A tryptophan on a helix near the target's C-terminus is the landmark of this site, which also takes in methionines, a proline- and histidine-bearing loop and an arginine on another helix. The target is a bacterial Activator of Hsp90 ATPase homologue 1/2-like C-terminal domain-containing protein, and the binder is an 84-residue minibinder with three helices.

Target sequence: MRTKALAAALLVLAAPLAVAQERALDKQVRVKAPVDAVWNAWTTTEGITSFFAPGANIEARVDGPFEVFMDPSGAPGMKGADGMRILALQDRKMITFTWNAPPHLPEARAQRTYVTLRFKPAENNETDVTLHHGGWGDGGQWDQAYAYFDRAWGNVLANLQKRFAEGKPIDWTAWLEQIRKMKEAAAAKK

Starting binder: PSEEELKKEFEYQKKQIKKIEEEFIKEARGKKGKTEKQKERDIEEIKEFVKILQNDLEEDKKDLTQMDPLLAGAKYILQELLNQ

This is the structural model for those sequences.
């Protein structure tokens, strides 16, 4: 039996293709509202301002703006998710948009990540919402941005649930007043 | 959120405010191109600003969902202050 020994000489130089898996944030909540309502909350300016932030500029189309402003009185480019765009959209099923780090992390903020929301009908005319945030860099401000959004998305999704459970928008008045007080204190330094 | 969850979140935010103070004071002390007088003034301003954050935490201890973005804004302001 002369033949099979040669095949075994073969390099399995298959280096483990242990793909260095890029880290990602993955969140899931159940929302007490039908898919159409939850979709509209994510895909309209009024919808976003009802749970996510006090200001927004949303046009639900590929390459439309997906801008979310925690500080609408901020300088141009420093309001929050300034300049973010919709990358992909499947009506009532999925929206993917670019995202940036908050202004205090300017090195991470100079580059873009992405966020994908998916919407699935659930029992009792409710909606399962999943959020995936990928595209992270490594180390430095990327670690800080990752930790920031790990908590921030949790709070955003809790507000989404609260908005529908209570049947009314989140009130941003107290938040806007806190931001104004903080800016006034900084301006009064001397 | 349960009372236990609110208590854990309050303690977390209290630690974050303390970290902000410590980090920015350290940065102020190491800032090149500033006199010792300027550094001491910067440190005093950081401490006064941190008092505002501490008061905000005490006023909103039952609804802390906005503290993370508030502290992000505070860090941005403090970075601008030290870069003057």
């Amino acid at each position: 039996m002369r033949t099979k020994a040669l095949a075994a000489a073969l390099l399995v130089l298959a280096a483990p293709l242990a793909v260095a898996q890029e880290r990602a944030l993955d969140k899931q909540v159940r929302v007490k509202a039908p898919v159409d309502a939850v979709w509209n909350a994510w895909t309209t300016t009024e919808g976003i301002t009802s749970f996510f932030a006090p200001g927004a500029n949303i046009e639900a189309r590929v390459d439309g703006p997906f801008e979310v402003f925690m500080d609408p009185s901020g300088a141009p480019g420093m309001k929050g998710a300034d300049g973010m765009r919709i990358l992909a959209l499947q009506d009532r099923k999925m929206i993917t948009f670019t995202w940036n780090a908050p202004p205090h992390l300017p090195e991470a903020r100079a580059q873009r990540t992405y966020v994908t929301l998916r919407f699935k009908p659930a029992e009792n005319n409710e909606t399962d919402v999943t959020l995936h945030h990928g595209g992270w860099g490594d180390g430095g401000q990327w670690d800080q941005a990752y930790a920031y959004f790990d908590r921030a998305w949790g709070n955003v999704l809790a507000n989404l649930q609260k908005r529908f459970a209570e049947g009314k928008p989140i009130d941003w008045t107290a938040w806007l007043e806190q931001i104004r007080k903080m800016k006034e204190a900084a301006a009064a330094k001397k | 959120p349960s009372e236990e969850e609110l208590k854990k979140e309050f303690e977390y935010q209290k630690k974050q405010i303390k970290k902000i103070e410590e980090e920015f004071i350290k940065e102020a002390r190491g800032k090149k191109g500033k006199t010792e007088k300027q550094k001491e003034r910067d440190i005093e301003e950081i401490k006064e600003f941190v008092k505002i954050l501490q008061n905000d935490l005490e006023e909103d201890k039952k609804d802390l969902t906005q503290m993370d973005p508030l502290l992000a804004g505070a860090k941005y302001i403090l970075q601008e202050l030290l870069n003057q």

All structures here are computer models, and every effect on binding is predicted by scoring them, not measured.

At the start, the binder's third helix sets Q66, P69 and L70 against that tryptophan, W175, while K75, Y76 and Q79 meet the target loop at H104. Binder E9 and D68 form salt bridges with target R151, and the binder's second helix runs beside the target's C-terminal helix. Each variant mutates the best design so far.

## A72->N

A72->N, in the third helix, brings a large predicted loss. The alanine rests against target H104 and Y148, whereas the asparagine variant cannot be placed on the target with confidence. A larger, polar amide probably fits poorly between these rings.

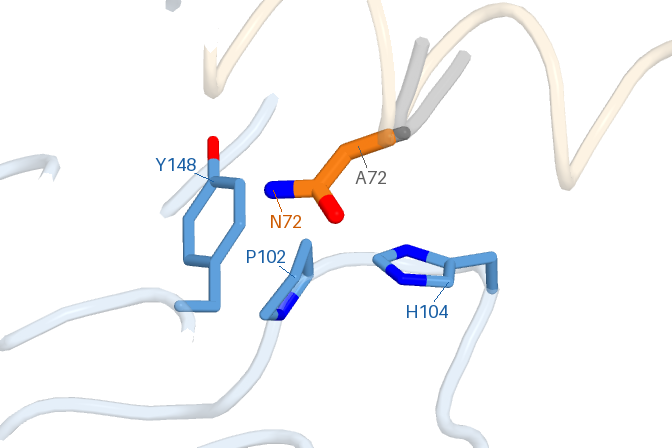
A72->N is overlaid on the earlier pose, with the old side chain in gray, the new one in orange, and target P102, H104 and Y148 in blue. The close-ups each come from a single predicted structure, whose polar contacts are dashed; the text goes by what most predictions agree on, which may be fewer bonds.

## A72->Y

With A72->Y, the binder is predicted to bind far more weakly. Tyrosine could in principle stack with target H104 or Y148, but again no reliable pose emerges. Both replacements are bigger than alanine, which suggests that space is the constraint.

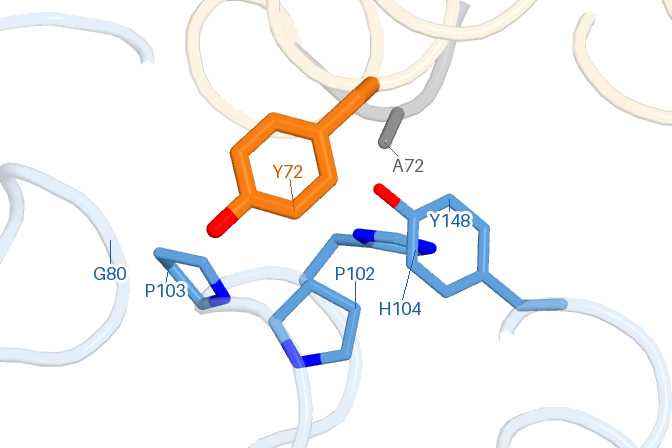
A72->Y is shown with target G80, P102, P103, H104 and Y148.

## Y12->E

The first-helix mutation Y12->E is inferior by the score. Tyrosine lies against target R151. Glutamate might be expected to pair with that arginine, yet it makes no lasting target contact, and the binder adopts a different pose. Opposite charges help only when geometry brings them together.

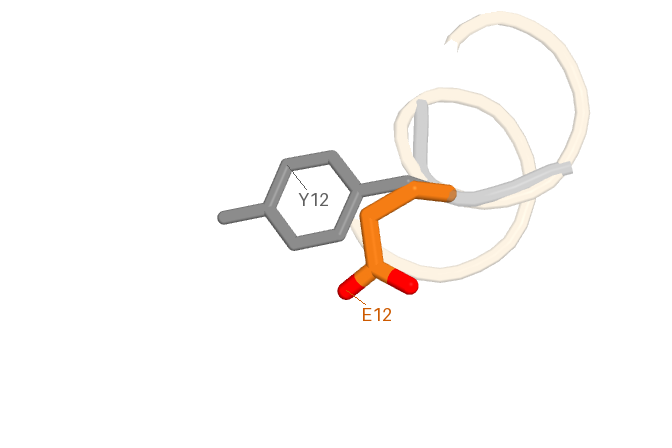
Y12->E is shown with the old binder overlaid on the new pose and no target residue near enough to draw.

## D68->E

D68->E, early in the third helix, is predicted to be very harmful. Aspartate packs against target R151 and forms a salt bridge with it, while glutamate leaves the binder's placement uncertain. Since the charge is unchanged, the extra methylene may upset either the bridge or the start of the helix.

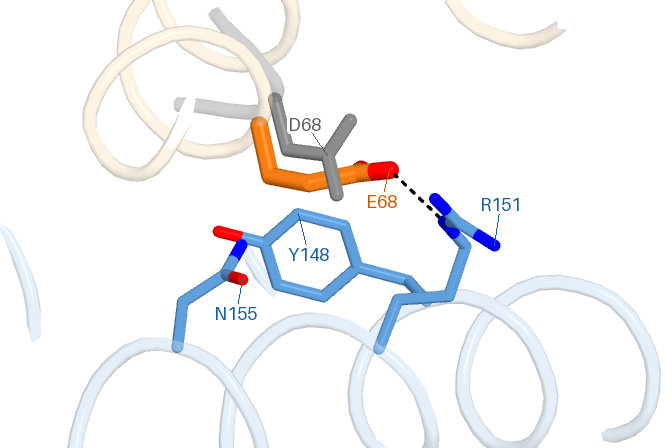
D68->E appears beside target Y148, R151 and N155.

## R41->P

A large predicted loss follows R41->P in the second helix. The arginine has no persistent target contact in the starting design, so contacts do not explain why the variant lacks a dependable pose. Proline has no backbone amide hydrogen and probably disrupts the helix.

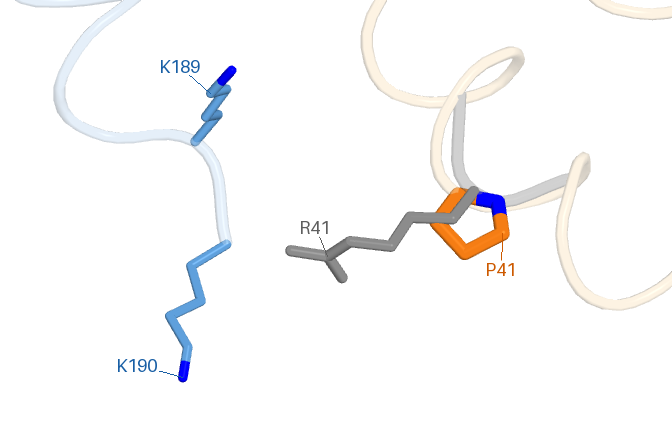
R41->P is overlaid on the earlier pose near target K189 and K190.

## T65->S

T65->S, in the loop before the third helix, is far inferior by the score. Threonine touches target N155, and with serine the complex has no convincing arrangement. The missing methyl group may matter for that packing or for the shape of the loop.

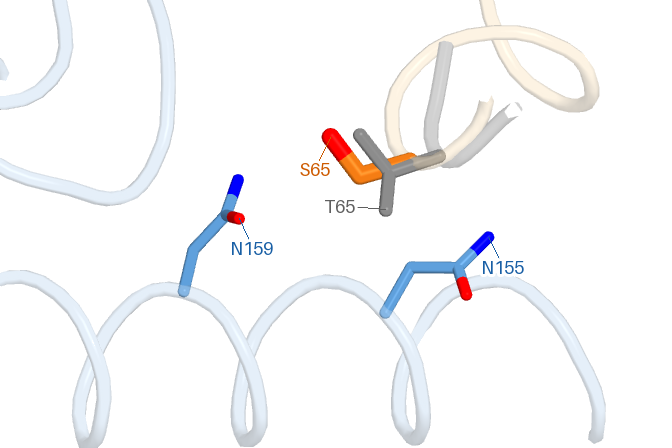
T65->S is shown with target N155 and N159.

## Y12->F/R41->A

The pair Y12->F/R41->A is predicted to bind much more weakly. It removes the hydroxyl from the ring beside target R151 and shortens a second-helix side chain that had no stable target partner. No trustworthy pose results, and neither mutation can be blamed alone.

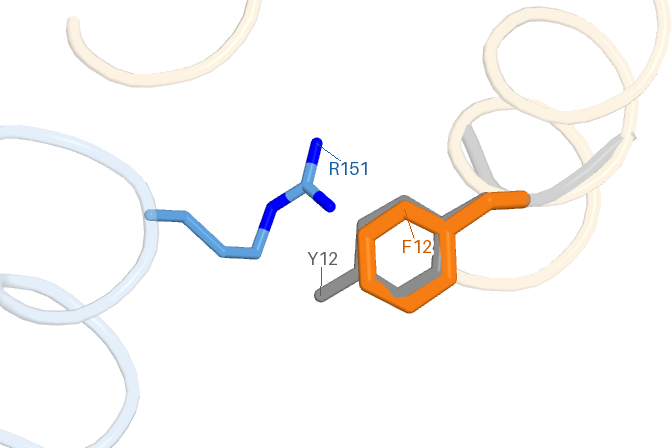
Y12->F is overlaid on the earlier pose beside target R151.

## Y12->R/I77->V

Together, Y12->R/I77->V give a large predicted loss. The first puts a positive charge near target R151, and the second trims a third-helix side chain that leans on target M182. Repulsion and poorer packing are both plausible, but the pose is too uncertain to confirm either. The starting binder remains the best design so far.

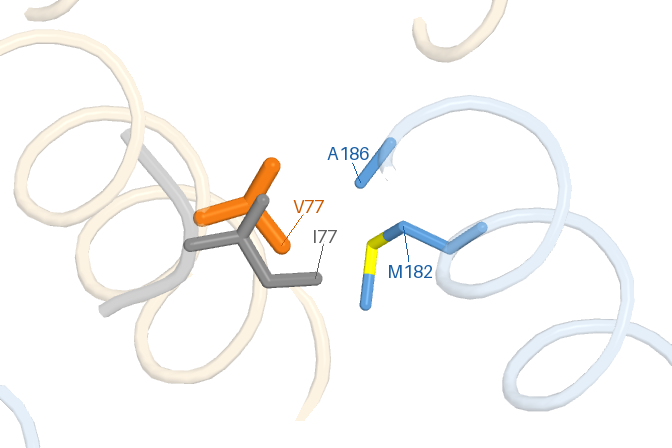
I77->V is overlaid on the earlier pose with target M182 and A186.

## E45->V

E45->V, in the second helix, gives a predicted gain. Glutamate lay against target K189 without a salt bridge; valine keeps that contact and adds target A186. Nearby, binder F49 reaches target A185 and binder I52 meets target K181 and M182, although binder D60 loses its hydrogen bond to target Q178. A nonpolar side chain seems to let the two helices settle together. This variant becomes the best design so far.

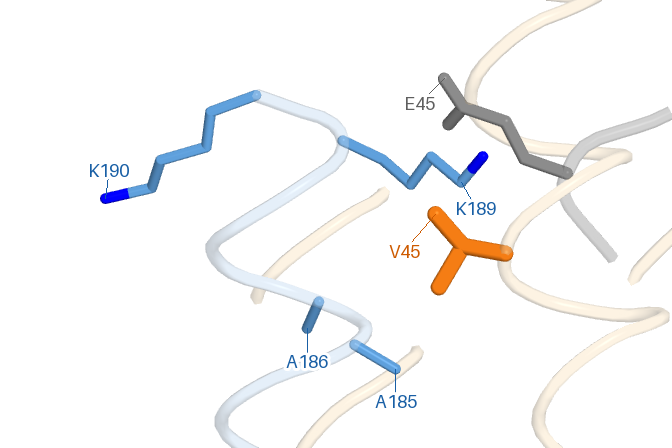
E45->V is shown with target A185, A186, K189 and K190.

## G73->I

With G73->I in the third helix, the binder is predicted to bind far more tightly. Glycine made no consistent target contact, whereas isoleucine touches target M70, D71, W175 and I179. It probably fills a largely hydrophobic gap between a target loop and the C-terminal helix, and it should also favor a helix more than glycine does.

Elsewhere, binder I77 reaches target K183, and binder D42 forms a salt bridge with target K189, though binder K34 brings a like charge near that lysine. Binder L70 gives up target I179, and binder A72 gives up target H104. G73->I is carried forward with E45->V.

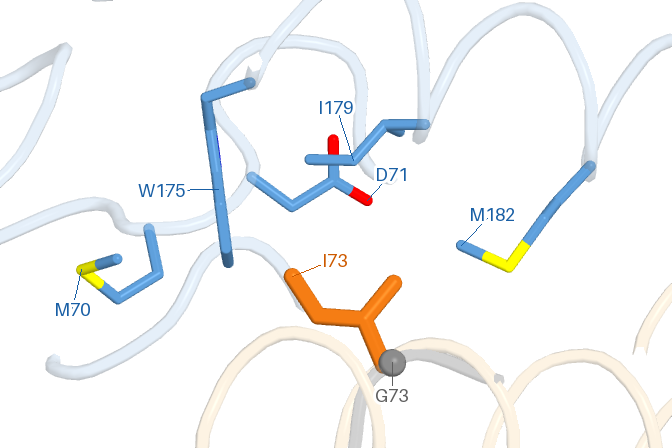
G73->I is shown among target M70, D71, W175, I179 and M182.

## F49->P/L70->I

F49->P/L70->I is predicted to be strongly harmful. In the second helix, phenylalanine covered target M182, A185 and A186, but proline only grazes A186. In the third, isoleucine keeps leucine's contacts with target W175, Q178 and M182. The pose shifts, separating binder D42 from target K189 and binder V45 from target A186. A proline within a helix is the likelier cause, though this variant does not isolate it.

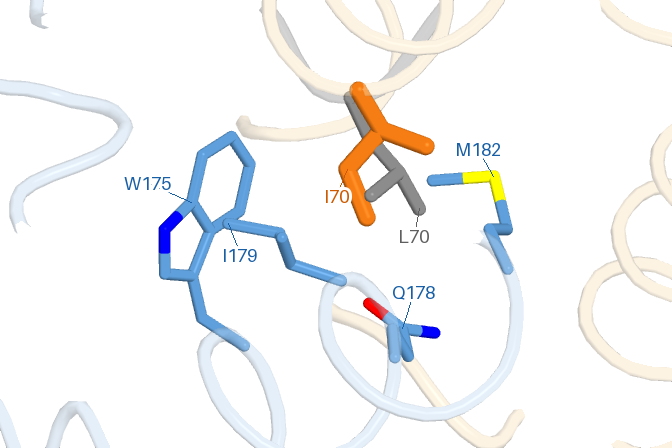
L70->I appears with target W175, Q178, I179 and M182.

## Y76->Q

Y76->Q, in the third helix, produces a predicted loss. Tyrosine spans target M78, P103 and H104, and glutamine retains only P103. A narrow, flexible side chain apparently covers this loop surface less well than a broad ring.

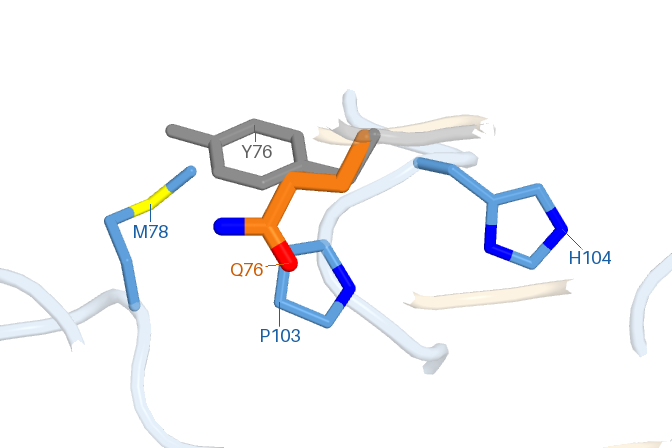
Y76->Q is shown with target M78, P103 and H104.

## Y76->T

By the score, Y76->T is inferior to the best design so far. Threonine touches target P103 and hydrogen-bonds to the backbone of H104, but loses tyrosine's packing against M78 and H104. Binder T65 and I77 gain contacts, while binder V45, E48 and I52 lose some along the target's C-terminal helix. The new interactions seem not to repay the lost packing.

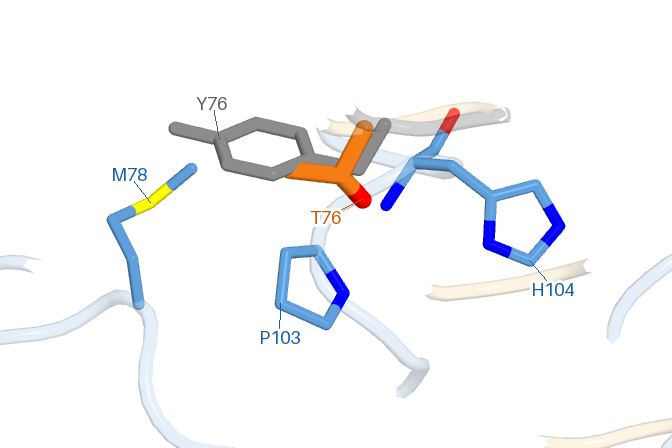
Y76->T appears beside target M78, P103 and H104.

## D68->I/Y76->W

The variant D68->I/Y76->W is predicted to bind far more weakly. Isoleucine trades the salt bridge to target R151 for contact with target A174 and W175. Tryptophan keeps target P103 and H104 and exchanges M78 for M70 and G80. The binder shifts, and its D42 no longer pairs with target K189. Losing D68 is a reasonable suspect given D68->E, but the bulkier ring may contribute too.

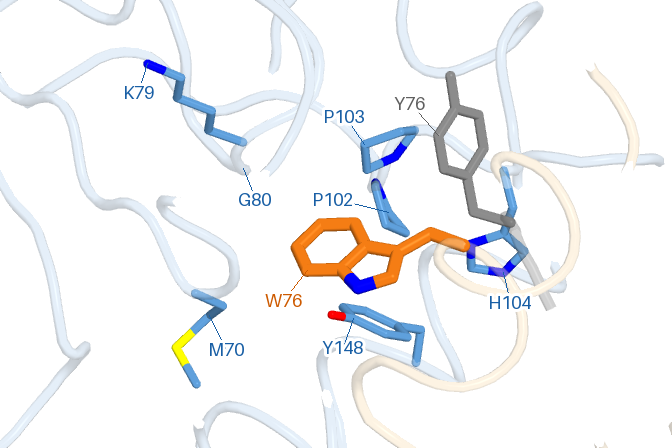
Y76->W is shown among target residues including M70, G80, P103 and H104.

## R41->E/F49->I

R41->E/F49->I, both in the second helix, is superior by the score. In the best design so far, R41 rests on target K189, which glutamate only brushes. Isoleucine keeps target M182 but drops phenylalanine's contacts with A185 and A186, and binder L53 and I77 now also close around M182. The smaller side chain may allow a snugger fit, and the charge reversal may suit the target's lysine-rich end. Their contributions cannot be separated, and both are carried forward.

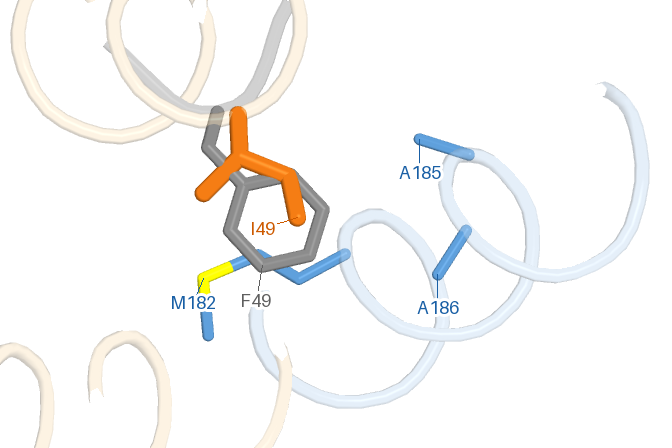
F49->I is shown with target M182, A185 and A186.

## K75->Y/Q84->D

K75->Y/Q84->D is predicted to be harmless, leaving the ranking about level. In the third helix, tyrosine lies against target H104 as lysine did. At the binder's C-terminus, glutamine had no regular partner and aspartate just skims target K190. The contacts change little, and neither mutation is kept.

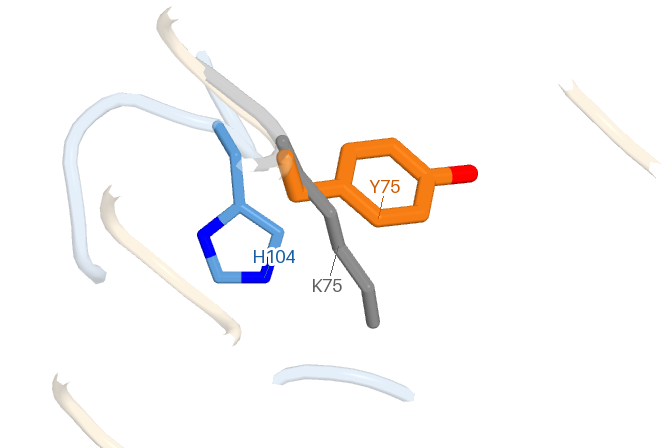
K75->Y appears beside target H104.

## The best design overall

The best design carries R41->E/E45->V/F49->I/G73->I. It is far superior to the start by the score, and its interface is predicted with confidence.

Final binder: PSEEELKKEFEYQKKQIKKIEEEFIKEARGKKGKTEKQKEEDIEVIKEIVKILQNDLEEDKKDLTQMDPLLAIAKYILQELLNQ

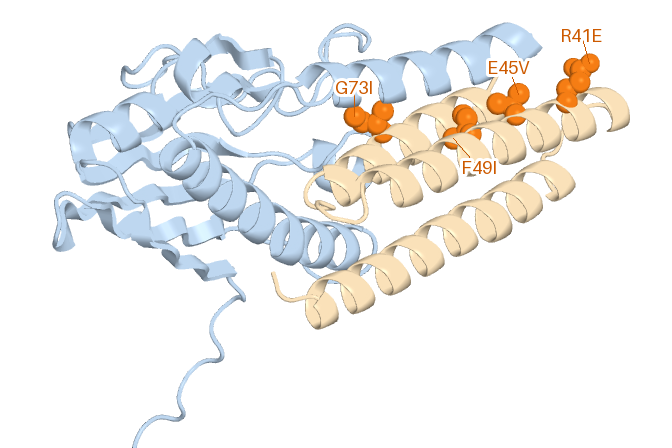
The final complex shows the target in pale blue and the binder in pale orange, with side chains that differ from the start as orange spheres.

## What this target wants

The predictions favor a hydrophobic center on the binder's third helix. Isoleucine at position 73 has the clearest support, reaching target M70, W175 and I179 alongside binder P69 and L70. On the same helix, they favor a small alanine at 72 against target Y148 and a tyrosine at 76 across target M78, P103 and H104. Position 75 appears to accept lysine or tyrosine.

Along the binder's second helix, they favor aliphatic side chains: valine at 45 against target A186, and I49, I52 and L53 around target M182. The support for I49 comes only in combination with E41. At the polar edge, they favor keeping binder D68 and Y12 beside target R151, where binder E9 also pairs, and binder T65 beside target N155 and N159.

The changes to avoid, by these predictions, are prolines in the second helix, larger side chains at 72 and smaller polar ones at 76. Even conservative substitutions at 65 and 68 carry large predicted losses.